Computational changes to a nanobody against ADP-ribosylation factor

The target was ADP-ribosylation factor from Unionidae, with the sequence: MGVTCSSKAAISVSTTKLILLGAKGSGKTRLLYSWLLGVSSLVDTISTESFNVEPVQTPDGINLLVWDISGDPSYRTKRRQFFHGTEGIVYIIDTSDPALMQEAKEDLVTILRDRDLLKVPLLLIANTRSSQGALDDYRLKKELNLKSVLRERRWDTVTIAAFDQKEVDTSLEKLQNLLKSTWVA

The starting nanobody, numbered sequentially like the target and not by an antibody scheme, was: QVQLVESGGGLVQAGGSLRLSCAASGFTSNKYHVHWYRQAPGKEREWVAAIISDGGYTHYADSVKGRFTISRDNAKNTVYLQMNSLKPEDTAVYYCNVFYVDPDYTLLVYWGQGTQVTVSS

The two are predicted to dock like this:
């Protein structure tokens, strides 16, 4: 049945499934709502006990269905149930603590070798406390040393310092470009 | 049956105020985010404001910041747009819009029919 945007009848919209991962406290949920509302303001009371699913529209009009999956270590055995059909991975890392960087490296290796996530494009987001983000992209690539795991995968990185709005906007632009690079007309 | 019904539009003098309502019915939960858009004659539809389901986040287009306030009353399933210090360039049809993820994780998009706001000088 044909519908228009001004119709009260629902329009079922094609979506691209994205999983959003990162340790508890990484800024994962703040990123999600920054994309959804176009602001980088924080809502302190939003927490992810198990998962959230939110619609996000990219600048070019791609409708993402973003699965924000708990970063609590106790939930890691339950994440695989959300992996099937995933078309993009976003992993956000709090880069302020070397132990958190090592934990993220180990988690990324596990995730990227999962049979349901093979060859799925990856956006790595470095969440920093500083506005010196450009250098953090280079250091992130060196510190994670993920070449072997990423060799046959489309991926990109972006640094977000204090949830600067331009950097948040850039993350969504890079994500849509990664997703488009896997589509053949 | 889901419906979005805008109301509260009208003719107002520049500097005046109006309060728009978007009454939502037929949703099985209040877990939906609401956006306001507007469209002036001969112009593209533009985004105005948004509020998330629990009311904790709001966001505004630069052209309306400080003059418009979005709020919601989940007990009444109604979202409001309080428009103060209105200018002739605010003249437009105002639409509410909902992107809803249903329990089967299907994305459904709803638009209201719009309410006319006219600001005279």
């Amino acid at each position: 049945m044909g519908v228009t945007c001004s119709s009260k009848a629902a329009i079922s919209v094609s979506t691209t499934k994205l999983i959003l991962l990162g340790a508890k406290g990484s800024g994962k949920t703040r990123l999600l709502y920054s994309w959804l509302l176009g602001v980088s303001s924080l809502v302190d009371t939003i927490s992810t006990e198990s998962f959230n699913v939110e619609p996000v529209q990219t600048p070019d009009g791609i409708n993402l269905l973003v699965w924000d999956i708990s970063g609590d270590p106790s939930y890691r055995t339950k994440r695989r149930q959300f992996f099937h059909g995933t078309e993009g991975i976003v992993y956000i890392i709090d880069t302020s603590d070397p132990a958190l960087m090592q934990e993220a490296k180990e988690d990324l290796v596990t995730i990227l070798r999962d049979r349901d996530l093979l060859k799925v494009p990856l956006l790595l987001i470095a969440n920093t406390r500083s506005s010196q983000g450009a250098l953090d992209d280079y250091r992130l690539k060196k510190e994670l040393n993920l070449k072997s795991v990423l060799r046959e995968r489309r991926w990109d990185t972006v640094t977000i310092a204090a949830f600067d709005q331009k950097e948040v906007d850039t993350s969504l632009e890079k994500l849509q470009n990664l997703l488009k690079s896997t589509w053949v007309a | 049956q889901v419906q979005l019904v805008e109301s509260g539009g009208g003719l107002v003098q520049a500097g005046g105020s109006l309060r728009l309502s978007c009454a939502a019915s037929g949703f099985t939960s209040n877990k939906y985010h609401v956006h306001w858009y507007r469209q002036a004659p001969g112009k593209e539809r533009e985004w105005v404001a948004a509020i998330i389901s629990d009311g904790g986040y709001t966001h505004y287009a630069d052209s309306v910041k400080g003059r418009f306030t979005i709020s919601r009353d989940n007990a009444k399933n109604t979202v409001y747009l309080q428009m103060n210090s209105l200018k002739p360039e605010d003249t437009a049809v105002y639409y509410c819009n909902v992107f809803y993820v249903d329990p089967d994780y299907t994305l459904l998009v709803y638009w209201g029919q719009g309410t006319q706001v006219t600001v005279s000088s």

All structures and effects on binding were predicted by computer, and none was measured.

Trial 1 made the change L107F in CDR3. L107 formed a backbone hydrogen bond with target V13 and lay against target V13, T15, P55 and N63. The variant ranked far lower than the starting design. It could not be placed reliably on the target, which suggested that a rigid ring fitted this site less well than leucine.

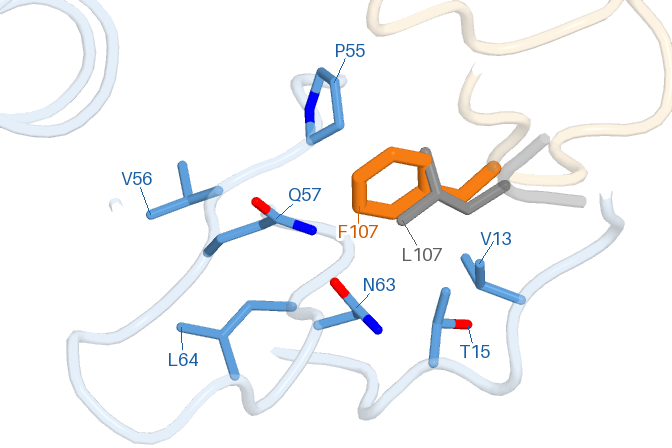
L107F is shown near target V13, T15, P55 and N63, with the old side chain gray, the new one orange and target residues blue. Dashes in these pictures mark polar contacts in a single prediction; only those that persist from model to model count as bonds in the text.

Trial 2 tested V109I, also in CDR3, where valine touched target V13 and paired its backbone with that of target I11. The ranking was essentially unchanged, and valine was kept. I109 still touched V13 but lacked the hydrogen bond, so the extra carbon brought no evident benefit.

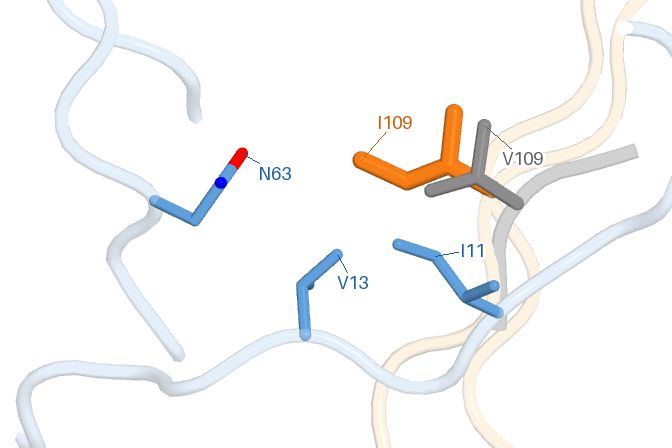
V109I is shown with target I11, V13 and N63.

Trial 3 combined Y105F, L107I and Y110L in CDR3. Y105 rested on target V53 and W67, L107 occupied its site beside target V13 and P55, and Y110 touched target A10. This design underperformed the start by a wide margin in silico. Its position on the target was uncertain, and no single change could be blamed.

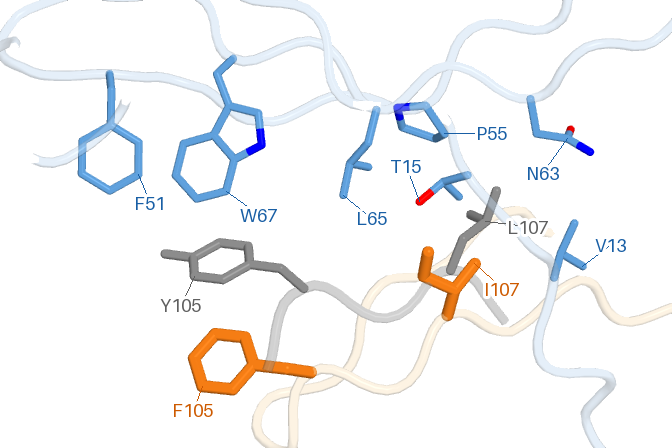
L107I and Y105F are overlaid on the earlier pose near target V13, P55, L65 and W67.

Trial 4 introduced G55K in CDR2, at a glycine with no consistent target contact. The variant outperformed the start in silico and became the best design so far. K55 lay against target Y33, hydrogen-bonded to it and formed a salt bridge with target E54. Binder H33 gained contact with target P55 and binder I52 with target Y33, although binder H59 lost target V39 and binder D54 came near the like charge of target E54. The long, positive side chain probably helped by reaching both an aromatic ring and an acid that glycine had left unused.

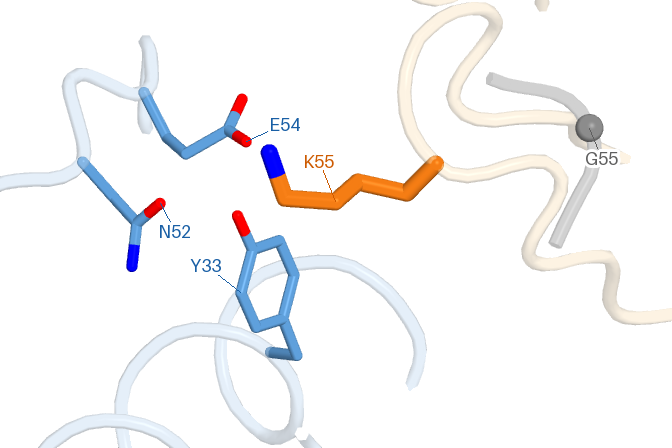
G55K is shown with target Y33, N52 and E54, with the old binder overlaid on the new pose.

Trial 5 replaced the CDR3 tyrosine that rested on target V53 and W67, through Y105M. It ranked far below the best design so far, and no dependable binding arrangement emerged. Methionine is hydrophobic but flexible, and presumably could not substitute for a flat ring next to the target tryptophan.

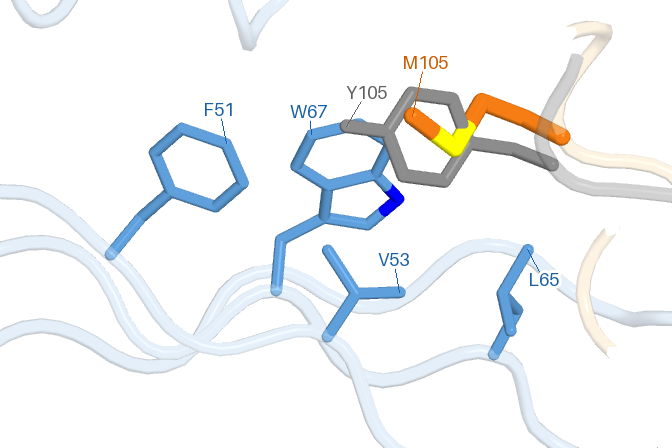
Y105M is shown with target F51, V53, L65 and W67.

Trial 6 made H33V in CDR1, H59Y in CDR2 and V101Y in CDR3. H33 touched target L36 and P55 and hydrogen-bonded to target E54. H59 touched target L37 and S41 and bonded to the L37 backbone, while V101 met target P55 and L65. The combination ranked much lower, and the complex could not be modelled with confidence. Losing the histidine hydrogen bonds or crowding the valine site might each have contributed.

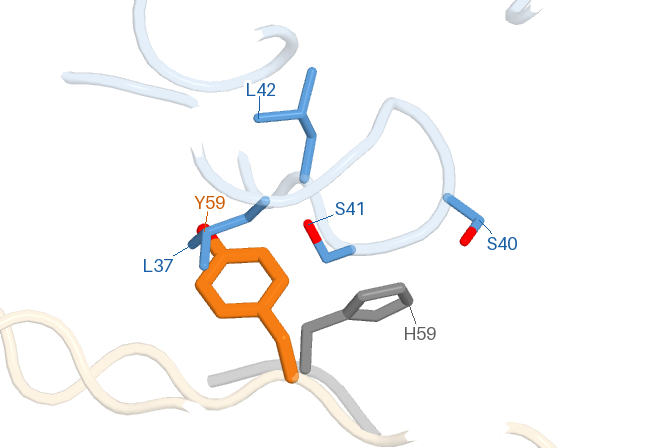
H59Y is overlaid on the earlier pose near target L37, S40, S41 and L42.

Trial 7 brought together A50Y, I52G and K55V in CDR2. A50 grazed target L37, I52 lay against target Y33 and L37, and K55 engaged target Y33 and E54. In silico, the variant heavily underperformed the best design so far. Its placement was unreliable, perhaps because it removed a hydrophobic side chain and a salt bridge while adding bulk nearby, but these effects were not separated.

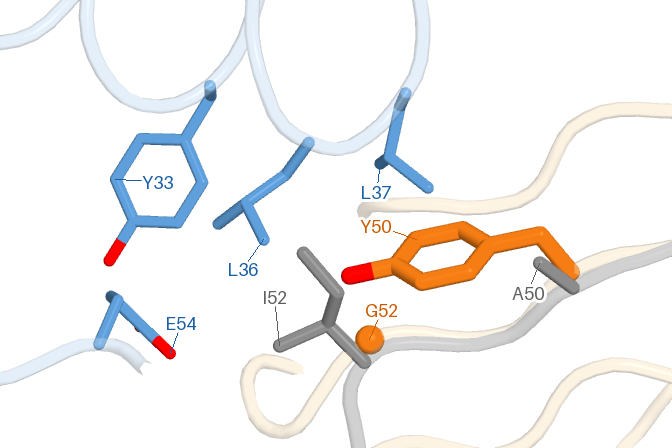
A50Y and I52G are overlaid on the earlier pose near target Y33, L36, L37 and E54.

Trial 8 tested Y105H at the CDR3 contact with target V53 and W67. The design ranked far lower, with no well-defined position on the target. A ring alone was apparently insufficient, as the smaller, more polar histidine would cover this hydrophobic patch less well.

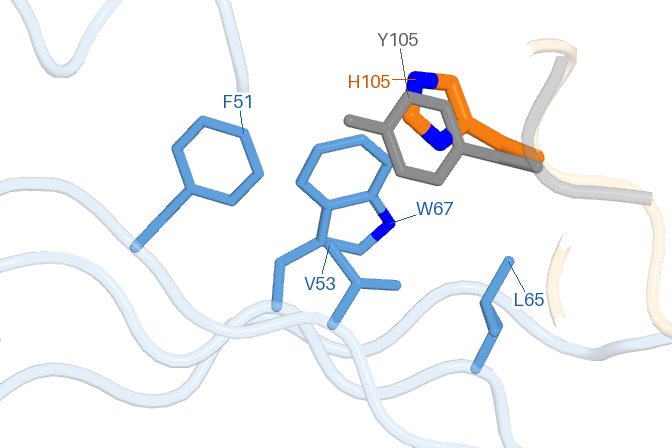
Y105H is shown with target F51, V53, L65 and W67.

Trial 9 made I52W in CDR2, where isoleucine touched target Y33 and L37. The variant underperformed the best design so far in silico. W52 contacted target L36 and L37 but not Y33, and binder H33 lost its contact with L36. The large indole may have displaced a neighbour's interaction instead of adding useful surface.

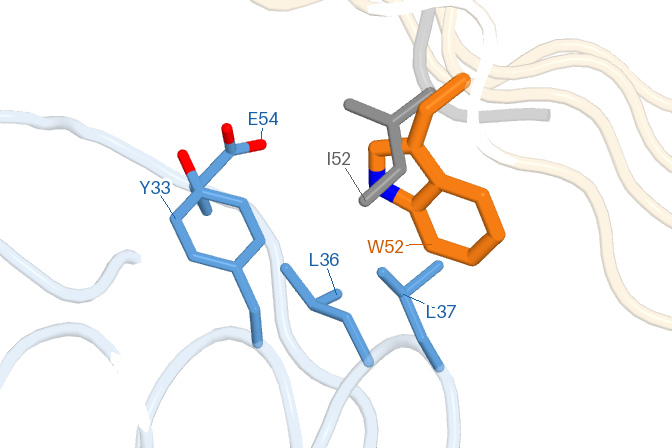
I52W is shown with target Y33, L36, L37 and E54.

Trial 10 introduced F99W in CDR3, where phenylalanine only brushed target P55 and N63. This design ranked higher and became the best design so far, carrying both G55K and F99W. W99 reached target Q57 as well, although all its contacts were light. Binder H59 gained a hydrogen bond to target S41, binder D54 was no longer close to target E54, and binder I52 lost target Y33. The larger ring may have settled the binder in a slightly better position, since its own contacts explained little.

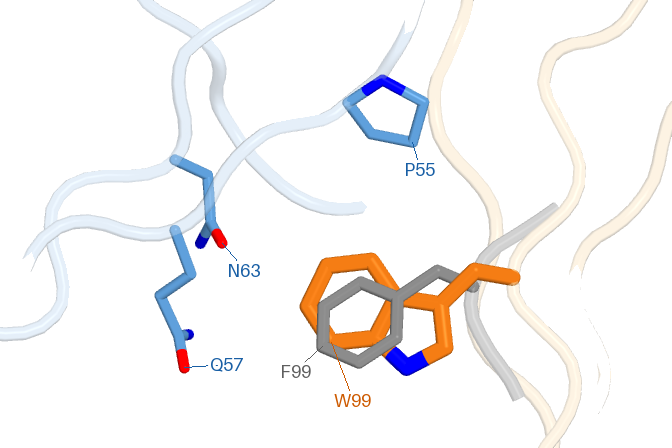
F99W is shown with target P55, Q57 and N63.

Trial 11 combined Y105I, L107R and L108K in CDR3. Y105 covered target V53 and W67, L107 sat among target V13, T15, P55 and N63, and L108 touched target S12. The result ranked far below the best design so far and gave no trustworthy model of the complex. Removing a ring and putting positive charges in place of leucines plausibly weakened hydrophobic packing, though the individual effects were unknown.

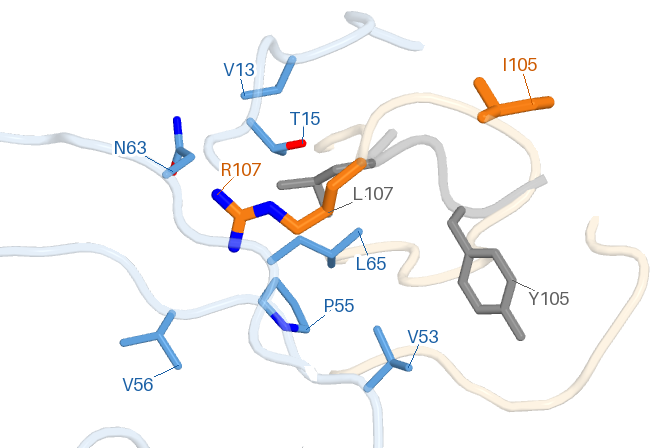
L107R and Y105I are overlaid on the earlier pose near target V13, V53, P55 and L65.

Trial 12 made Y105L, exchanging the ring against target V53 and W67 for a branched aliphatic group. It underperformed severely in silico, and its placement remained uncertain. Together with the methionine and histidine variants, this suggested that the site needed the broad aromatic face of tyrosine, and possibly its hydroxyl.

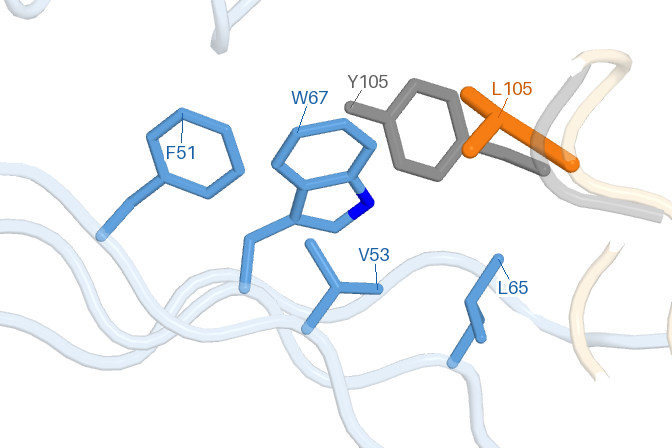
Y105L is shown with target F51, V53, L65 and W67.

Trial 13 made I52L and S53T in CDR2 and Y110I in CDR3. At this stage I52 touched target L36 and L37, S53 grazed target Y33 and E54, and Y110 touched target A10. The variant outperformed the best design so far in silico, and all three changes were carried forward. L52 added target Y33 to its contacts, I110 reached target K8 as well as A10, and T53 had no lasting contact. Binder H59 lost its hydrogen bond to target S41, and binder D54 again approached target E54. Better aliphatic packing at either binder site, 52 or 110, could have explained the gain, but no change was tested alone.

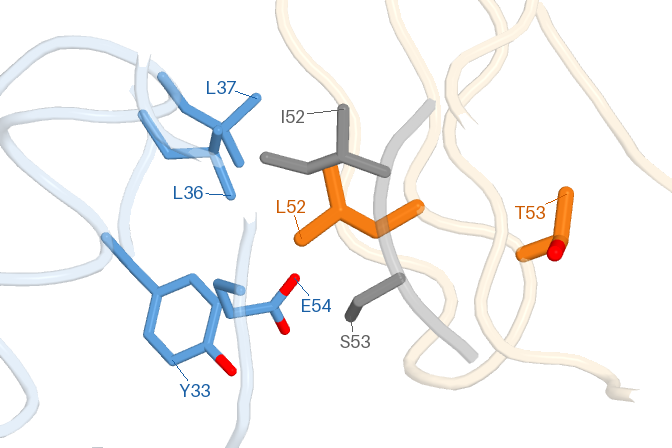
I52L and S53T are shown with target Y33, L36, L37 and E54.

Trial 14 tested L107Y, at the CDR3 leucine that was backbone-bonded to target V13 and also touched target T15, P55 and N63. It ranked much lower than the best design so far. Y107 kept all these contacts, while binder W99 lost target Q57. The contacts hardly accounted for so large a drop, but the similar result with phenylalanine suggested that the site accommodated rings poorly.

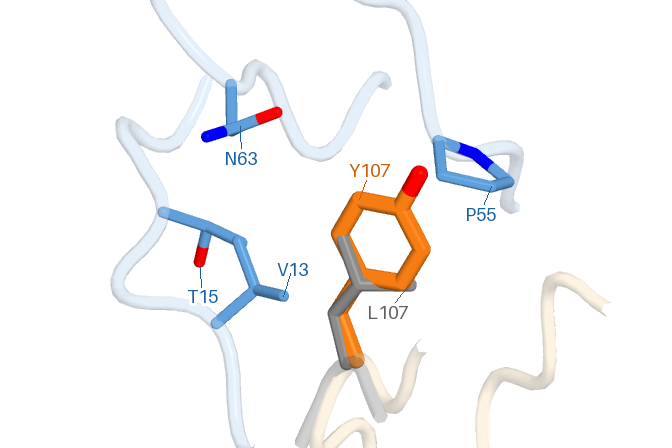
L107Y is shown with target V13, T15, P55 and N63.

Trial 15 combined T58I in CDR2 with V101L and L107Y in CDR3. T58 lightly touched target S41, V101 met target P55 and L65, and L107 held its usual site beside target V13. This design also ranked far lower. I58 made no persistent contact, L101 touched target V53 instead of P55 and L65, Y107 lacked the contact with target N63, and binder W99 lost target Q57. Because L107Y alone had caused a large drop, the other changes could not be judged, beyond their failure to rescue it.

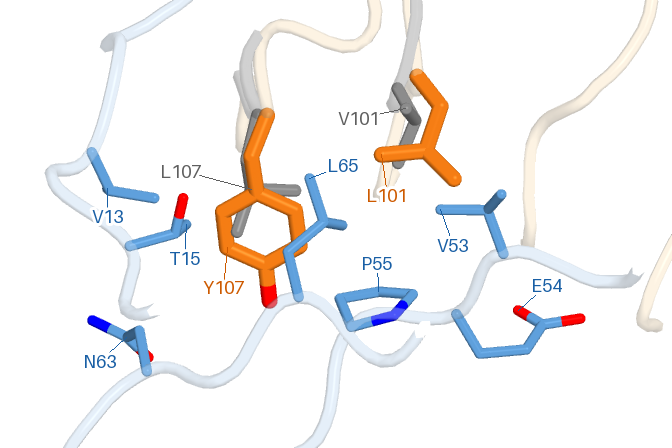
L107Y and V101L are shown with target V13, V53, P55, N63 and L65.

Trial 16 made the reversion W99F in CDR3, where tryptophan now lay firmly against target P55 and Q57. The variant greatly underperformed in silico and could not be positioned with confidence. Earlier designs had tolerated phenylalanine, so the interface may have come to depend more on the larger ring after the changes of trial 13.

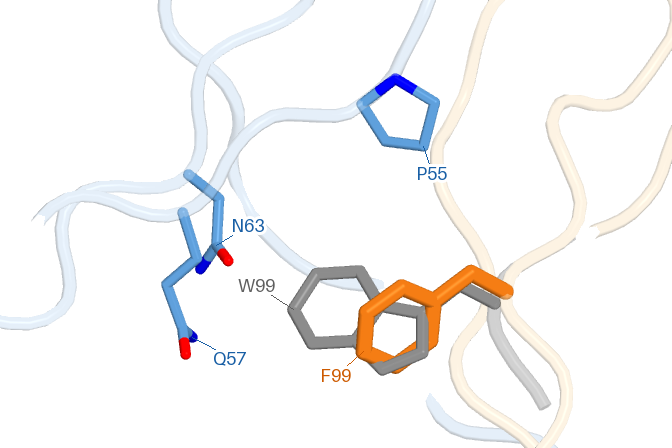
W99F is shown with target P55, Q57 and N63.

Trial 17 introduced L108I in CDR3, where leucine touched target S12. It ranked about level with the best design so far, and leucine was retained. I108 made only glancing contacts with target A10, I11 and S12, suggesting that side-chain branching mattered little there.

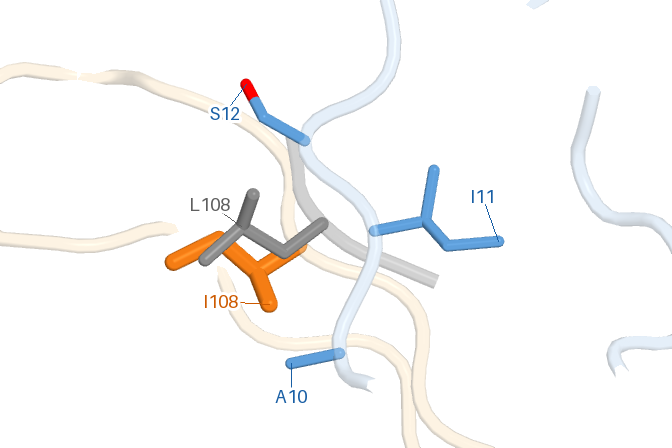
L108I is shown with target A10, I11 and S12.

The best design overall came from trial 13 and carried I52L, S53T, G55K, F99W and Y110I. It ranked far higher than the start, although its predicted interface was only moderately confident. Its sequence was: QVQLVESGGGLVQAGGSLRLSCAASGFTSNKYHVHWYRQAPGKEREWVAAILTDKGYTHYADSVKGRFTISRDNAKNTVYLQMNSLKPEDTAVYYCNVWYVDPDYTLLVIWGQGTQVTVSS

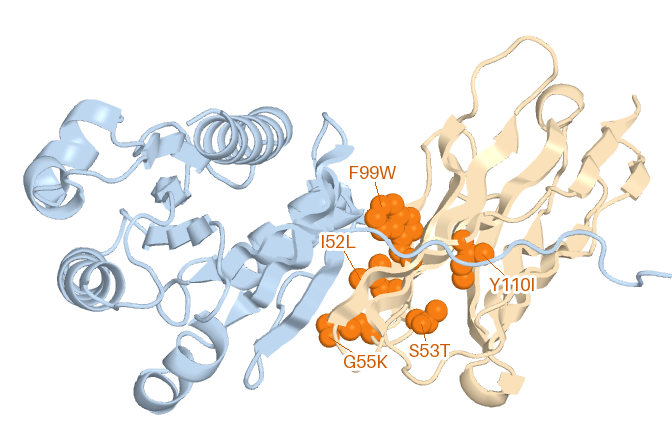
The final complex is shown with the target pale blue, the binder pale orange and the side chains that differ from the start as orange spheres.

Overall, the predictions favored a largely hydrophobic CDR3, with backbone hydrogen bonds from binder L107 and V109 to target V13 and I11. They preferred tyrosine at binder position 105 against target V53 and W67, leucine at 107 beside target V13 and P55, and tryptophan at 99 over target P55 and Q57. Isoleucine was tolerated at binder positions 108 and 109 and was part of an improved combination at 110.

Around target Y33, L36 and L37, the predictions favored a medium-sized aliphatic residue at binder position 52 and lysine at 55. In the final model that lysine lay against target Y33 and hydrogen-bonded to target N52, without its earlier salt bridge. Binder H33, H59 and V101 also supported the interface but were changed only in combinations, and the untested Y57 touched target Y33. The changes to avoid, according to the predictions, were methionine, histidine or leucine at binder position 105, phenylalanine or tyrosine at 107, tryptophan at 52 and a return to phenylalanine at 99.